Substitutions at an antibody interface with HUB1

The site on the ubiquitin-like modifier HUB1 posed a problem of mixed chemistry. Its helices and loops placed acidic and basic side chains close beside small nonpolar patches, so a binder had to cover those patches without burying a charge that lacked a partner. The binder was an antibody Fv. All structures and effects on binding described here came from computation, and none was measured in an experiment.

HUB1 sequence: MATTTGMIEVIANDRLGTKVRVKCSKEDTVGDLKKLIAAQTGTRFEKIRLKRANREFKNHITLYDYEINDGTCLDLY

Starting antibody: VH: EVQLVQSGAEVKKPGSSVKVSCKASGYTFTKYYIHWVRQAPGQGLEWIGEIWPRYGITKYNQKFKDRATLTVDKSTSTAYMELSSLRSEDTAVYYCARSGSEEYWGVMGVWGQGTLVTVSS VL: DIQMTQSPSSVSASVGDRVTITCKASQSVDDYLAWYQQKPGKSPKLLIYKTGNLQSGVPSRFSDSGSGTDFTLTISSLQPEDFATYFCQQYDDQSATFGGGTKVEIK

Structure prediction before any mutation:
Amino acid sequence: MATTTGMIEVIANDRLGTKVRVKCSKEDTVGDLKKLIAAQTGTRFEKIRLKRANREFKNHITLYDYEINDGTCLDLY
Amino acid sequence: EVQLVQSGAEVKKPGSSVKVSCKASGYTFTKYYIHWVRQAPGQGLEWIGEIWPRYGITKYNQKFKDRATLTVDKSTSTAYMELSSLRSEDTAVYYCARSGSEEYWGVMGVWGQGTLVTVSS
Amino acid sequence: DIQMTQSPSSVSASVGDRVTITCKASQSVDDYLAWYQQKPGKSPKLLIYKTGNLQSGVPSRFSDSGSGTDFTLTISSLQPEDFATYFCQQYDDQSATFGGGTKVEIK
């Protein structure tokens, strides 16, 4: 089984305690991550907000630049 | 200049399949959704589905879910729509369209020229 | 699924007229509503998205209003190049639905 360099798993935890696990790249933007979450949940990504410690992440910034790493949990709203 | 150039018109028999291509240029292919929409003669617009080229992730109109297949070839920046089990009511112009921006993926900001598919005996 | 009912199906108008087209959703789509123009033999062209956002290069005589279920597109002073068919589109749910279209014809 081949592994992809730079692939990470991010966990989006909704307000009901449901976890959405997303395989992505650190080079993806937060907007890309929202699109991956939306594909699993059926929500339009434009409606998704992602936070950590009450800080909302901006769509155009990379997961790398926010220091979002493998196993990072984010709050899904 | 952003462009979507589609394959040429096709004439098909009932029961066959058609595969329409959509070659994208002038932008980063993986950053935008590609939508597929059809328009029967004298009729309105009907959404078939969408694909995100970066991950190959698709979403389909339930009406077409069992017959339509959306794919991409990232190396050629080309999207494809295949429709199987064709019937006469599938006669339409088929459009590909790129999303309007990275933030508004549900709207269709740039359209291909359309591909007429005629299904007749 | 969300149905989009567009009216009128056609309108006859003269250059300089104010034209209003309406679109009604079967359930709320908030402001996730777009408008398109299509001339005969041509592909549709995006005019307005997310109610109130005019696409770049679209003349200011085009405007829209509404939220929830009831939306309007207005052409404040019809020009010769505006004779076309107009479609609304909701993109709030997963199945992007278009209205049936309104043909604007020369009187």

Numbering is sequential along each chain. Antibody residues are marked heavy or light, and unmarked residues belong to HUB1. In the starting model, CDR-H2 lay against the stretch from D28 to A39, heavy E50 formed a salt bridge with R44, and CDR-H3 and the light chain met the stretch from G42 to K47.

The first mutant was heavy Y55N + heavy Y104K. Heavy Y55 in CDR-H2 had hydrogen-bonded to D28 and rested against D28 and L36, while heavy Y104 in CDR-H3 only grazed E46. The pair was predicted to impair binding severely, and no reliable pose emerged. Losing the ring over L36 was a plausible cause, although the lysine could also have contributed.

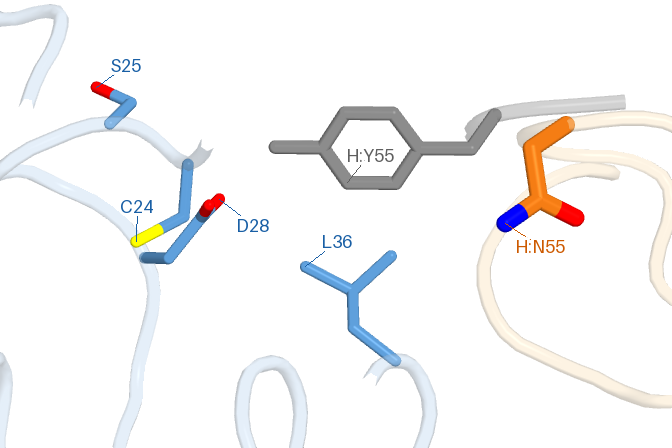
Heavy Y55N near D28 and L36, with the old side chain gray, the new one orange and HUB1 residues blue. Here and below, any dashes link polar atoms that lie close in one sampled model; the description keeps to bonds found in a majority of the models.

Heavy G106E + light D92W replaced a CDR-H3 glycine that brushed R44 and E46, and a CDR-L3 aspartate that formed a salt bridge with K47. This mutant was predicted to impair binding. Its placement was uncertain, but tryptophan could not have preserved the charge pair, and glutamate may have been crowded or repelled by E46.

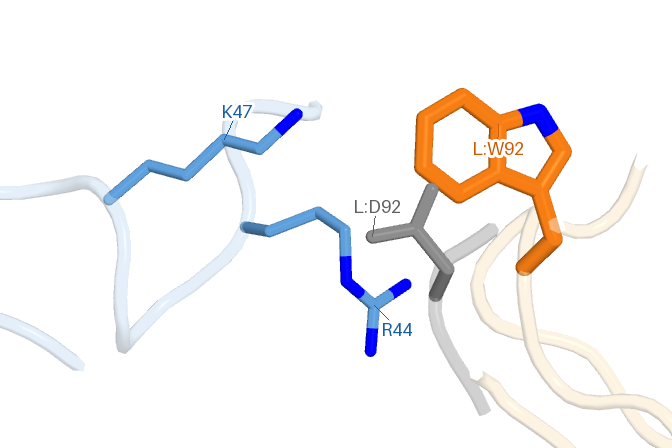
Light D92W beside R44 and K47.

In heavy K31D + heavy E103Y, both original residues made only marginal contact: the CDR-H1 lysine with K35, and the CDR-H3 glutamate with F45 and E46. Binding was predicted to be greatly impaired. The mutant could not be positioned with confidence, and the sparse original contacts did not explain so large an effect.

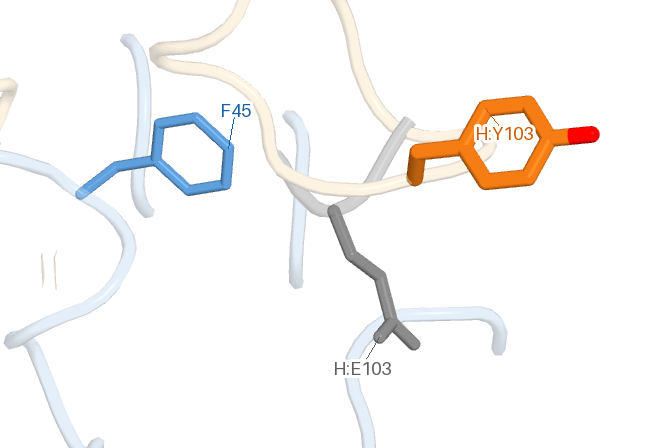
Heavy E103Y near F45, with the mutant laid onto the earlier design's pose.

Heavy W52R exchanged the CDR-H2 tryptophan that lay across D32, K35 and L36. The substitution was predicted to impair binding sharply, and left no dependable model of the complex. A flexible cation was probably a poor replacement for a broad ring on this helix, especially beside the positive K35.

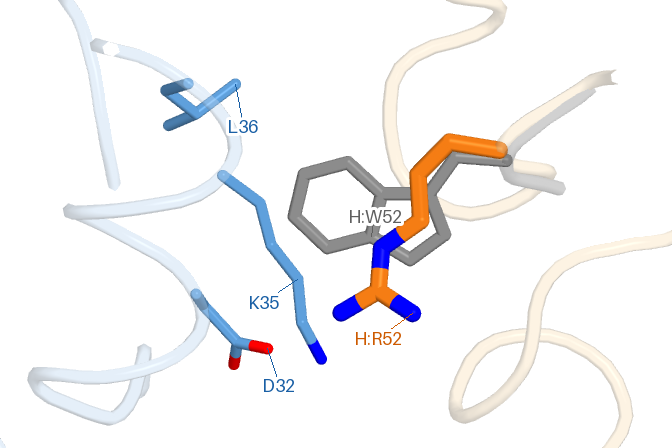
Heavy W52R near D32, K35 and L36, superimposed on the earlier design's pose.

Heavy Y55F + heavy Y104F removed the hydroxyls from the tyrosine contacting D28 and L36 and the one skimming E46. The prediction was strongly impaired binding, again without a trustworthy pose. Since both rings remained, at least one hydroxyl seemed important, perhaps the hydrogen-bond partner of D28.

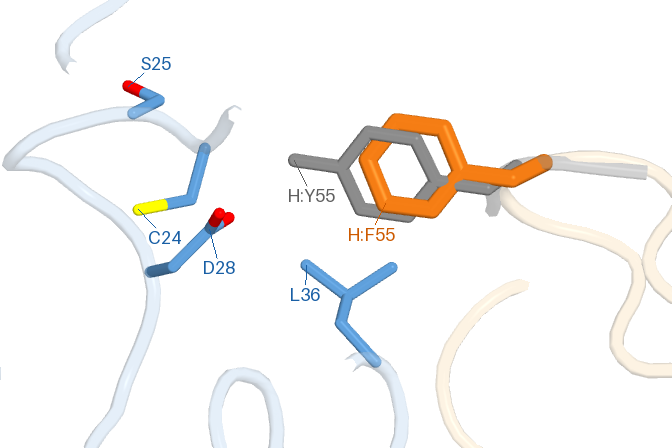
Heavy Y55F beside C24, S25, D28 and L36.

Heavy W105T, also made in the starting antibody, replaced a CDR-H3 tryptophan that leaned on K35 and F45 and had a backbone hydrogen bond with E46. It was predicted to improve binding greatly and became the best design so far. Threonine retained the F45 contact and the backbone bond, and added another hydrogen bond to E46. Heavy K31 and heavy E102 gained backbone hydrogen bonds with K35, and heavy E103 settled against F45. The small polar side chain probably suited E46 while letting the surrounding loops approach more closely.

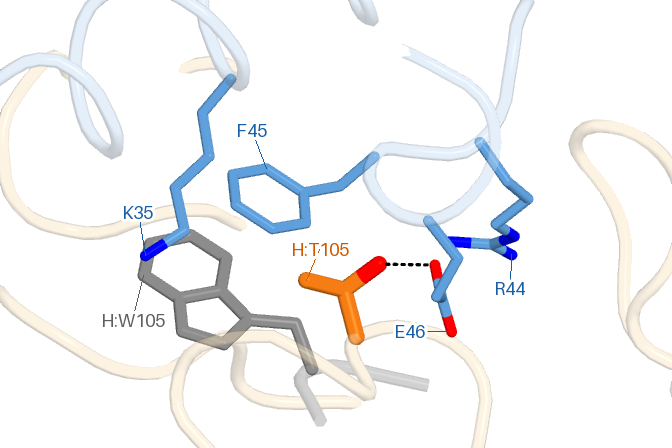
Heavy W105T among K35, R44, F45 and E46.

On this new background, heavy I57L altered the CDR-H2 side chain resting on A39. Predicted binding was essentially unchanged, and isoleucine was kept. Leucine touched L36 as well as A39, but either aliphatic shape apparently covered the patch adequately.

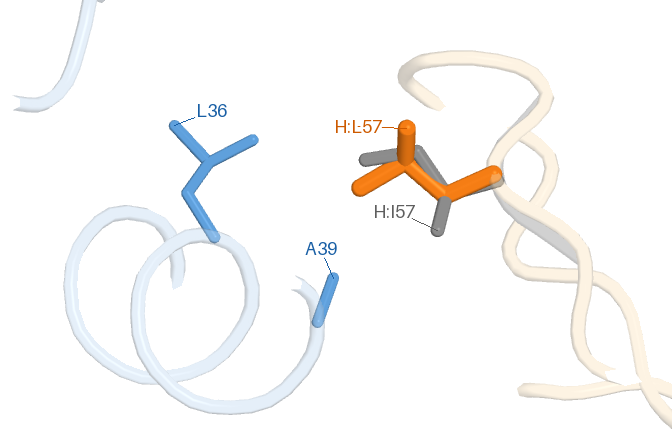
Heavy I57L next to L36 and A39.

Heavy Y55W + heavy G106D changed the tyrosine on D28 and L36 and the glycine near R44 and E46. Together they were predicted to impair binding severely. Tryptophan touched M7 and L36 but gave up D28. Aspartate formed a salt bridge with R44, while heavy E50 lost its own. The new charge pair thus seemed merely to displace an existing one, and added packing by heavy Y104 on E46 and light Y32 on R44 did not compensate.

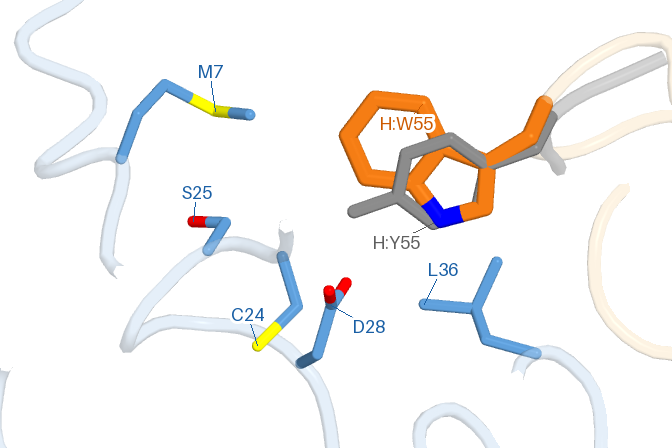
Heavy Y55W near M7, D28 and L36.

Light D92N + light A96L modified CDR-L3, where the aspartate held K47 through a salt bridge and a backbone hydrogen bond, and the alanine had no consistent contact. This pair was predicted to improve binding and was carried forward with heavy W105T. Asparagine kept the backbone bond and replaced the salt bridge with a hydrogen bond, while leucine just reached R44. Heavy G106 gained a backbone hydrogen bond with E46, light Y91 packed against E46, and light Q94 against T43. A neutral amide may have been easier to bury, or leucine may have braced the loops; their effects were not separated.

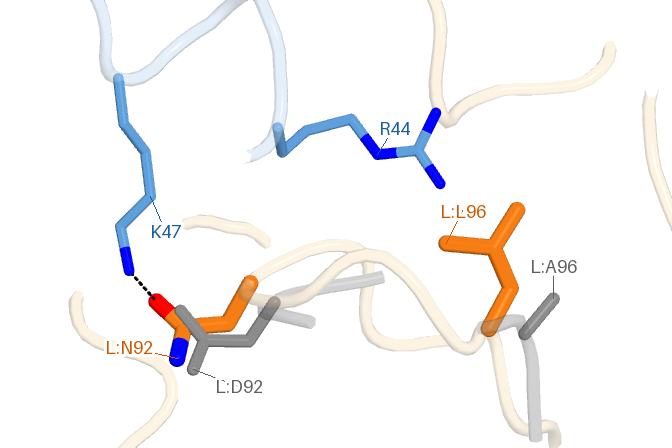
Light D92N + light A96L with R44 and K47.

Heavy I57G + heavy T105Y replaced the isoleucine on A39 and the threonine that by then touched F45 and hydrogen-bonded to both R44 and E46. A large impairment of binding was predicted, with no well-defined pose. Glycine may have uncovered A39, and tyrosine may have crowded the threonine's site.

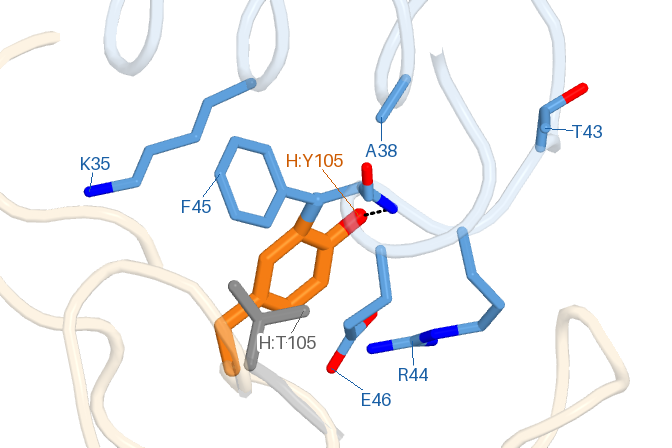
Heavy T105Y near K35, R44, F45 and E46.

Heavy E103D shortened a glutamate that lay against F45 and N59 and hydrogen-bonded to N59. It was predicted to leave binding about the same and was not adopted. Aspartate lost the packing but kept the hydrogen bond and the charge, suggesting that the extra methylene contributed little.

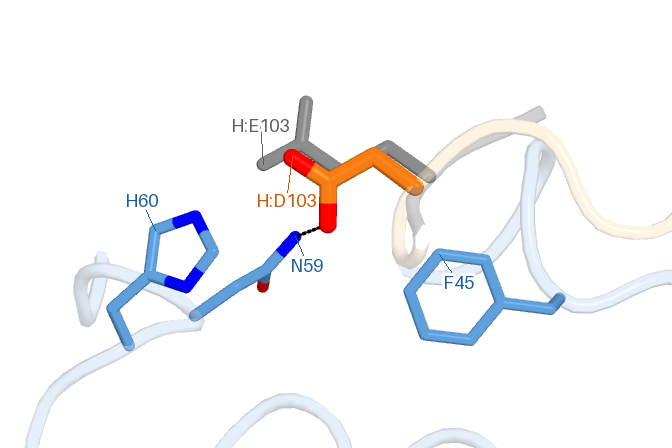
Heavy E103D beside F45, N59 and H60.

Heavy Y33W + heavy R54K replaced a CDR-H1 tyrosine lying against K35 and a CDR-H2 arginine salt-bridged to D28 and D32. The combination was predicted to impair binding. Lysine preserved both bridges and packed against D32, whereas tryptophan scarcely met K35, and heavy E102 lost its backbone bond to that residue. The contacts pointed to disruption around K35 by the larger ring, though neither substitution was tested alone.

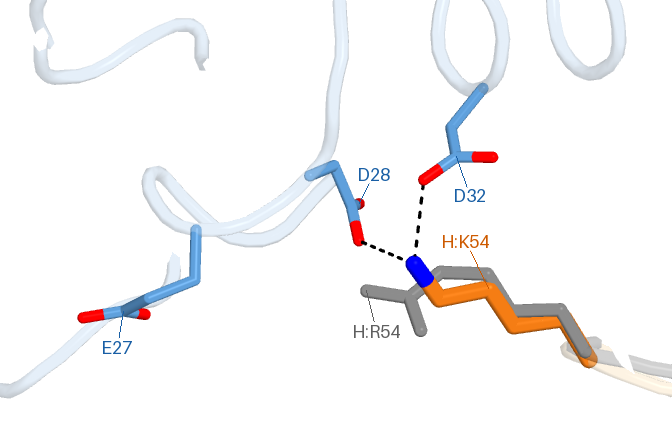
Heavy R54K facing E27, D28 and D32.

Light Q94D changed a CDR-L3 glutamine that hydrogen-bonded to the backbones of A38 and T43, packed against G42 and T43, and had a backbone hydrogen bond with R44. Little change in binding was predicted, and glutamine stayed. Aspartate kept only the G42 contact. Heavy K59 gained a hydrogen bond to the T43 backbone, which may have offset the losses, although it also came near the like charge of R44.

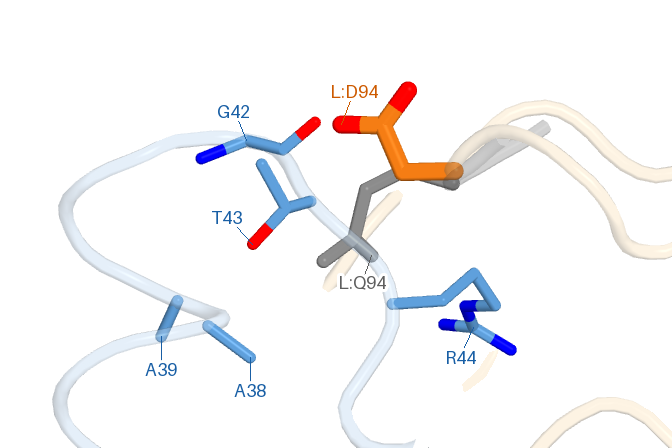
Light Q94D near A38, G42, T43 and R44.

Heavy T105W restored the original tryptophan in place of the threonine engaging R44, F45 and E46. The reversion was predicted to impair binding greatly. Tryptophan retained only the packing against F45, heavy Y33 lost K35, and heavy E103 lost F45 and N59. These wider losses supported the inference that bulk here held neighbouring residues away from HUB1.

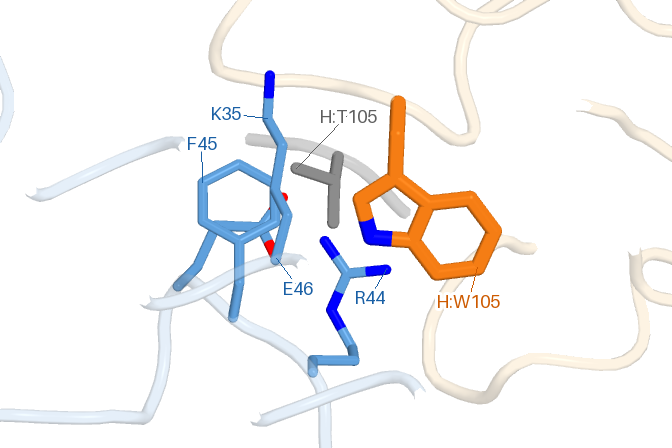
Heavy T105W among K35, R44, F45 and E46.

Heavy G106Y put a ring on the adjacent glycine, which had a backbone hydrogen bond with E46. Binding was predicted to be severely impaired. Tyrosine packed against R44 and E46, but the backbone bond disappeared, and heavy T105 lost its F45 contact and hydrogen bonds to R44 and E46. Glycine probably left room for the loop to seat, consistent with the earlier double mutants that placed acids here.

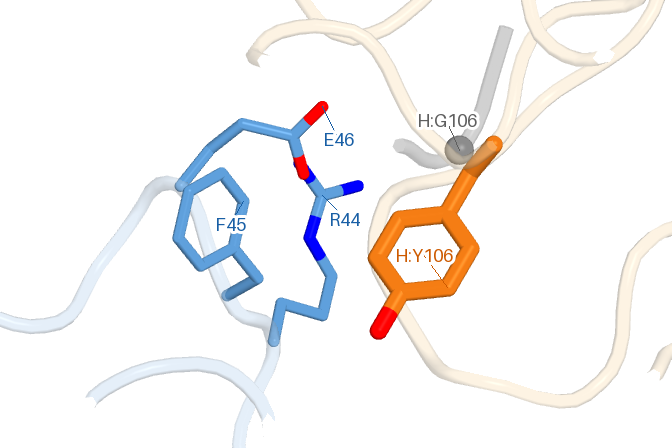
Heavy G106Y beside R44, F45 and E46.

Heavy R54N substituted a short, neutral amide for the arginine paired with D28 and D32. It had no appreciable effect on predicted binding and was not retained. Asparagine hardly reached either acid, but heavy K31 formed a salt bridge with D32 and may have taken over part of the arginine's role.

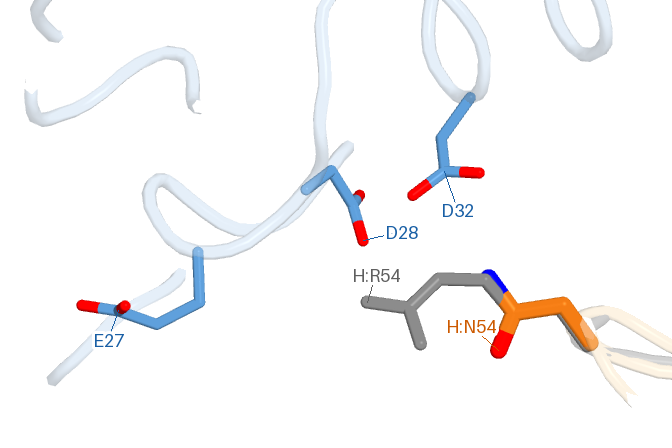
Heavy R54N facing E27, D28 and D32.

The best design overall was heavy W105T + light D92N + light A96L. It was predicted to bind far better than the starting antibody, with moderate confidence in the modelled interface.

Final antibody: VH: EVQLVQSGAEVKKPGSSVKVSCKASGYTFTKYYIHWVRQAPGQGLEWIGEIWPRYGITKYNQKFKDRATLTVDKSTSTAYMELSSLRSEDTAVYYCARSGSEEYTGVMGVWGQGTLVTVSS VL: DIQMTQSPSSVSASVGDRVTITCKASQSVDDYLAWYQQKPGKSPKLLIYKTGNLQSGVPSRFSDSGSGTDFTLTISSLQPEDFATYFCQQYNDQSLTFGGGTKVEIK

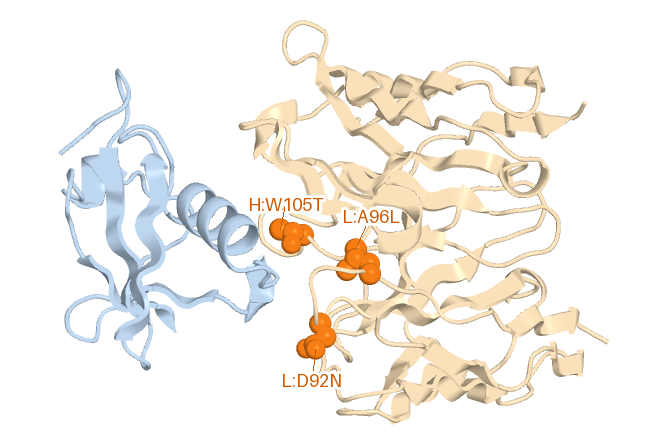
The final complex, with HUB1 pale blue, the antibody pale orange and side chains that differ from the start as orange spheres.

Overall, the predictions favored aromatic cover of the HUB1 helix and small residues against R44, F45 and E46. The clearest evidence, from single substitutions, supported tryptophan at heavy 52, threonine at heavy 105 and glycine at heavy 106. Paired substitutions gave less direct support to tyrosine at heavy 55 for D28 and L36, tyrosine at heavy 33 for K35, and light N92 together with light L96 near K47 and R44. Heavy E50 supplied a counter-charge for R44 but was never varied.

The predictions tolerated isoleucine or leucine at heavy 57, either acid at heavy 103, asparagine at heavy 54 and aspartate at light 94. They disfavored arginine in place of the ring at heavy 52, loss of both hydroxyls at heavy 55 and heavy 104, and bulky rings at heavy 105 or heavy 106, where added size came at the expense of the surrounding hydrogen bonds.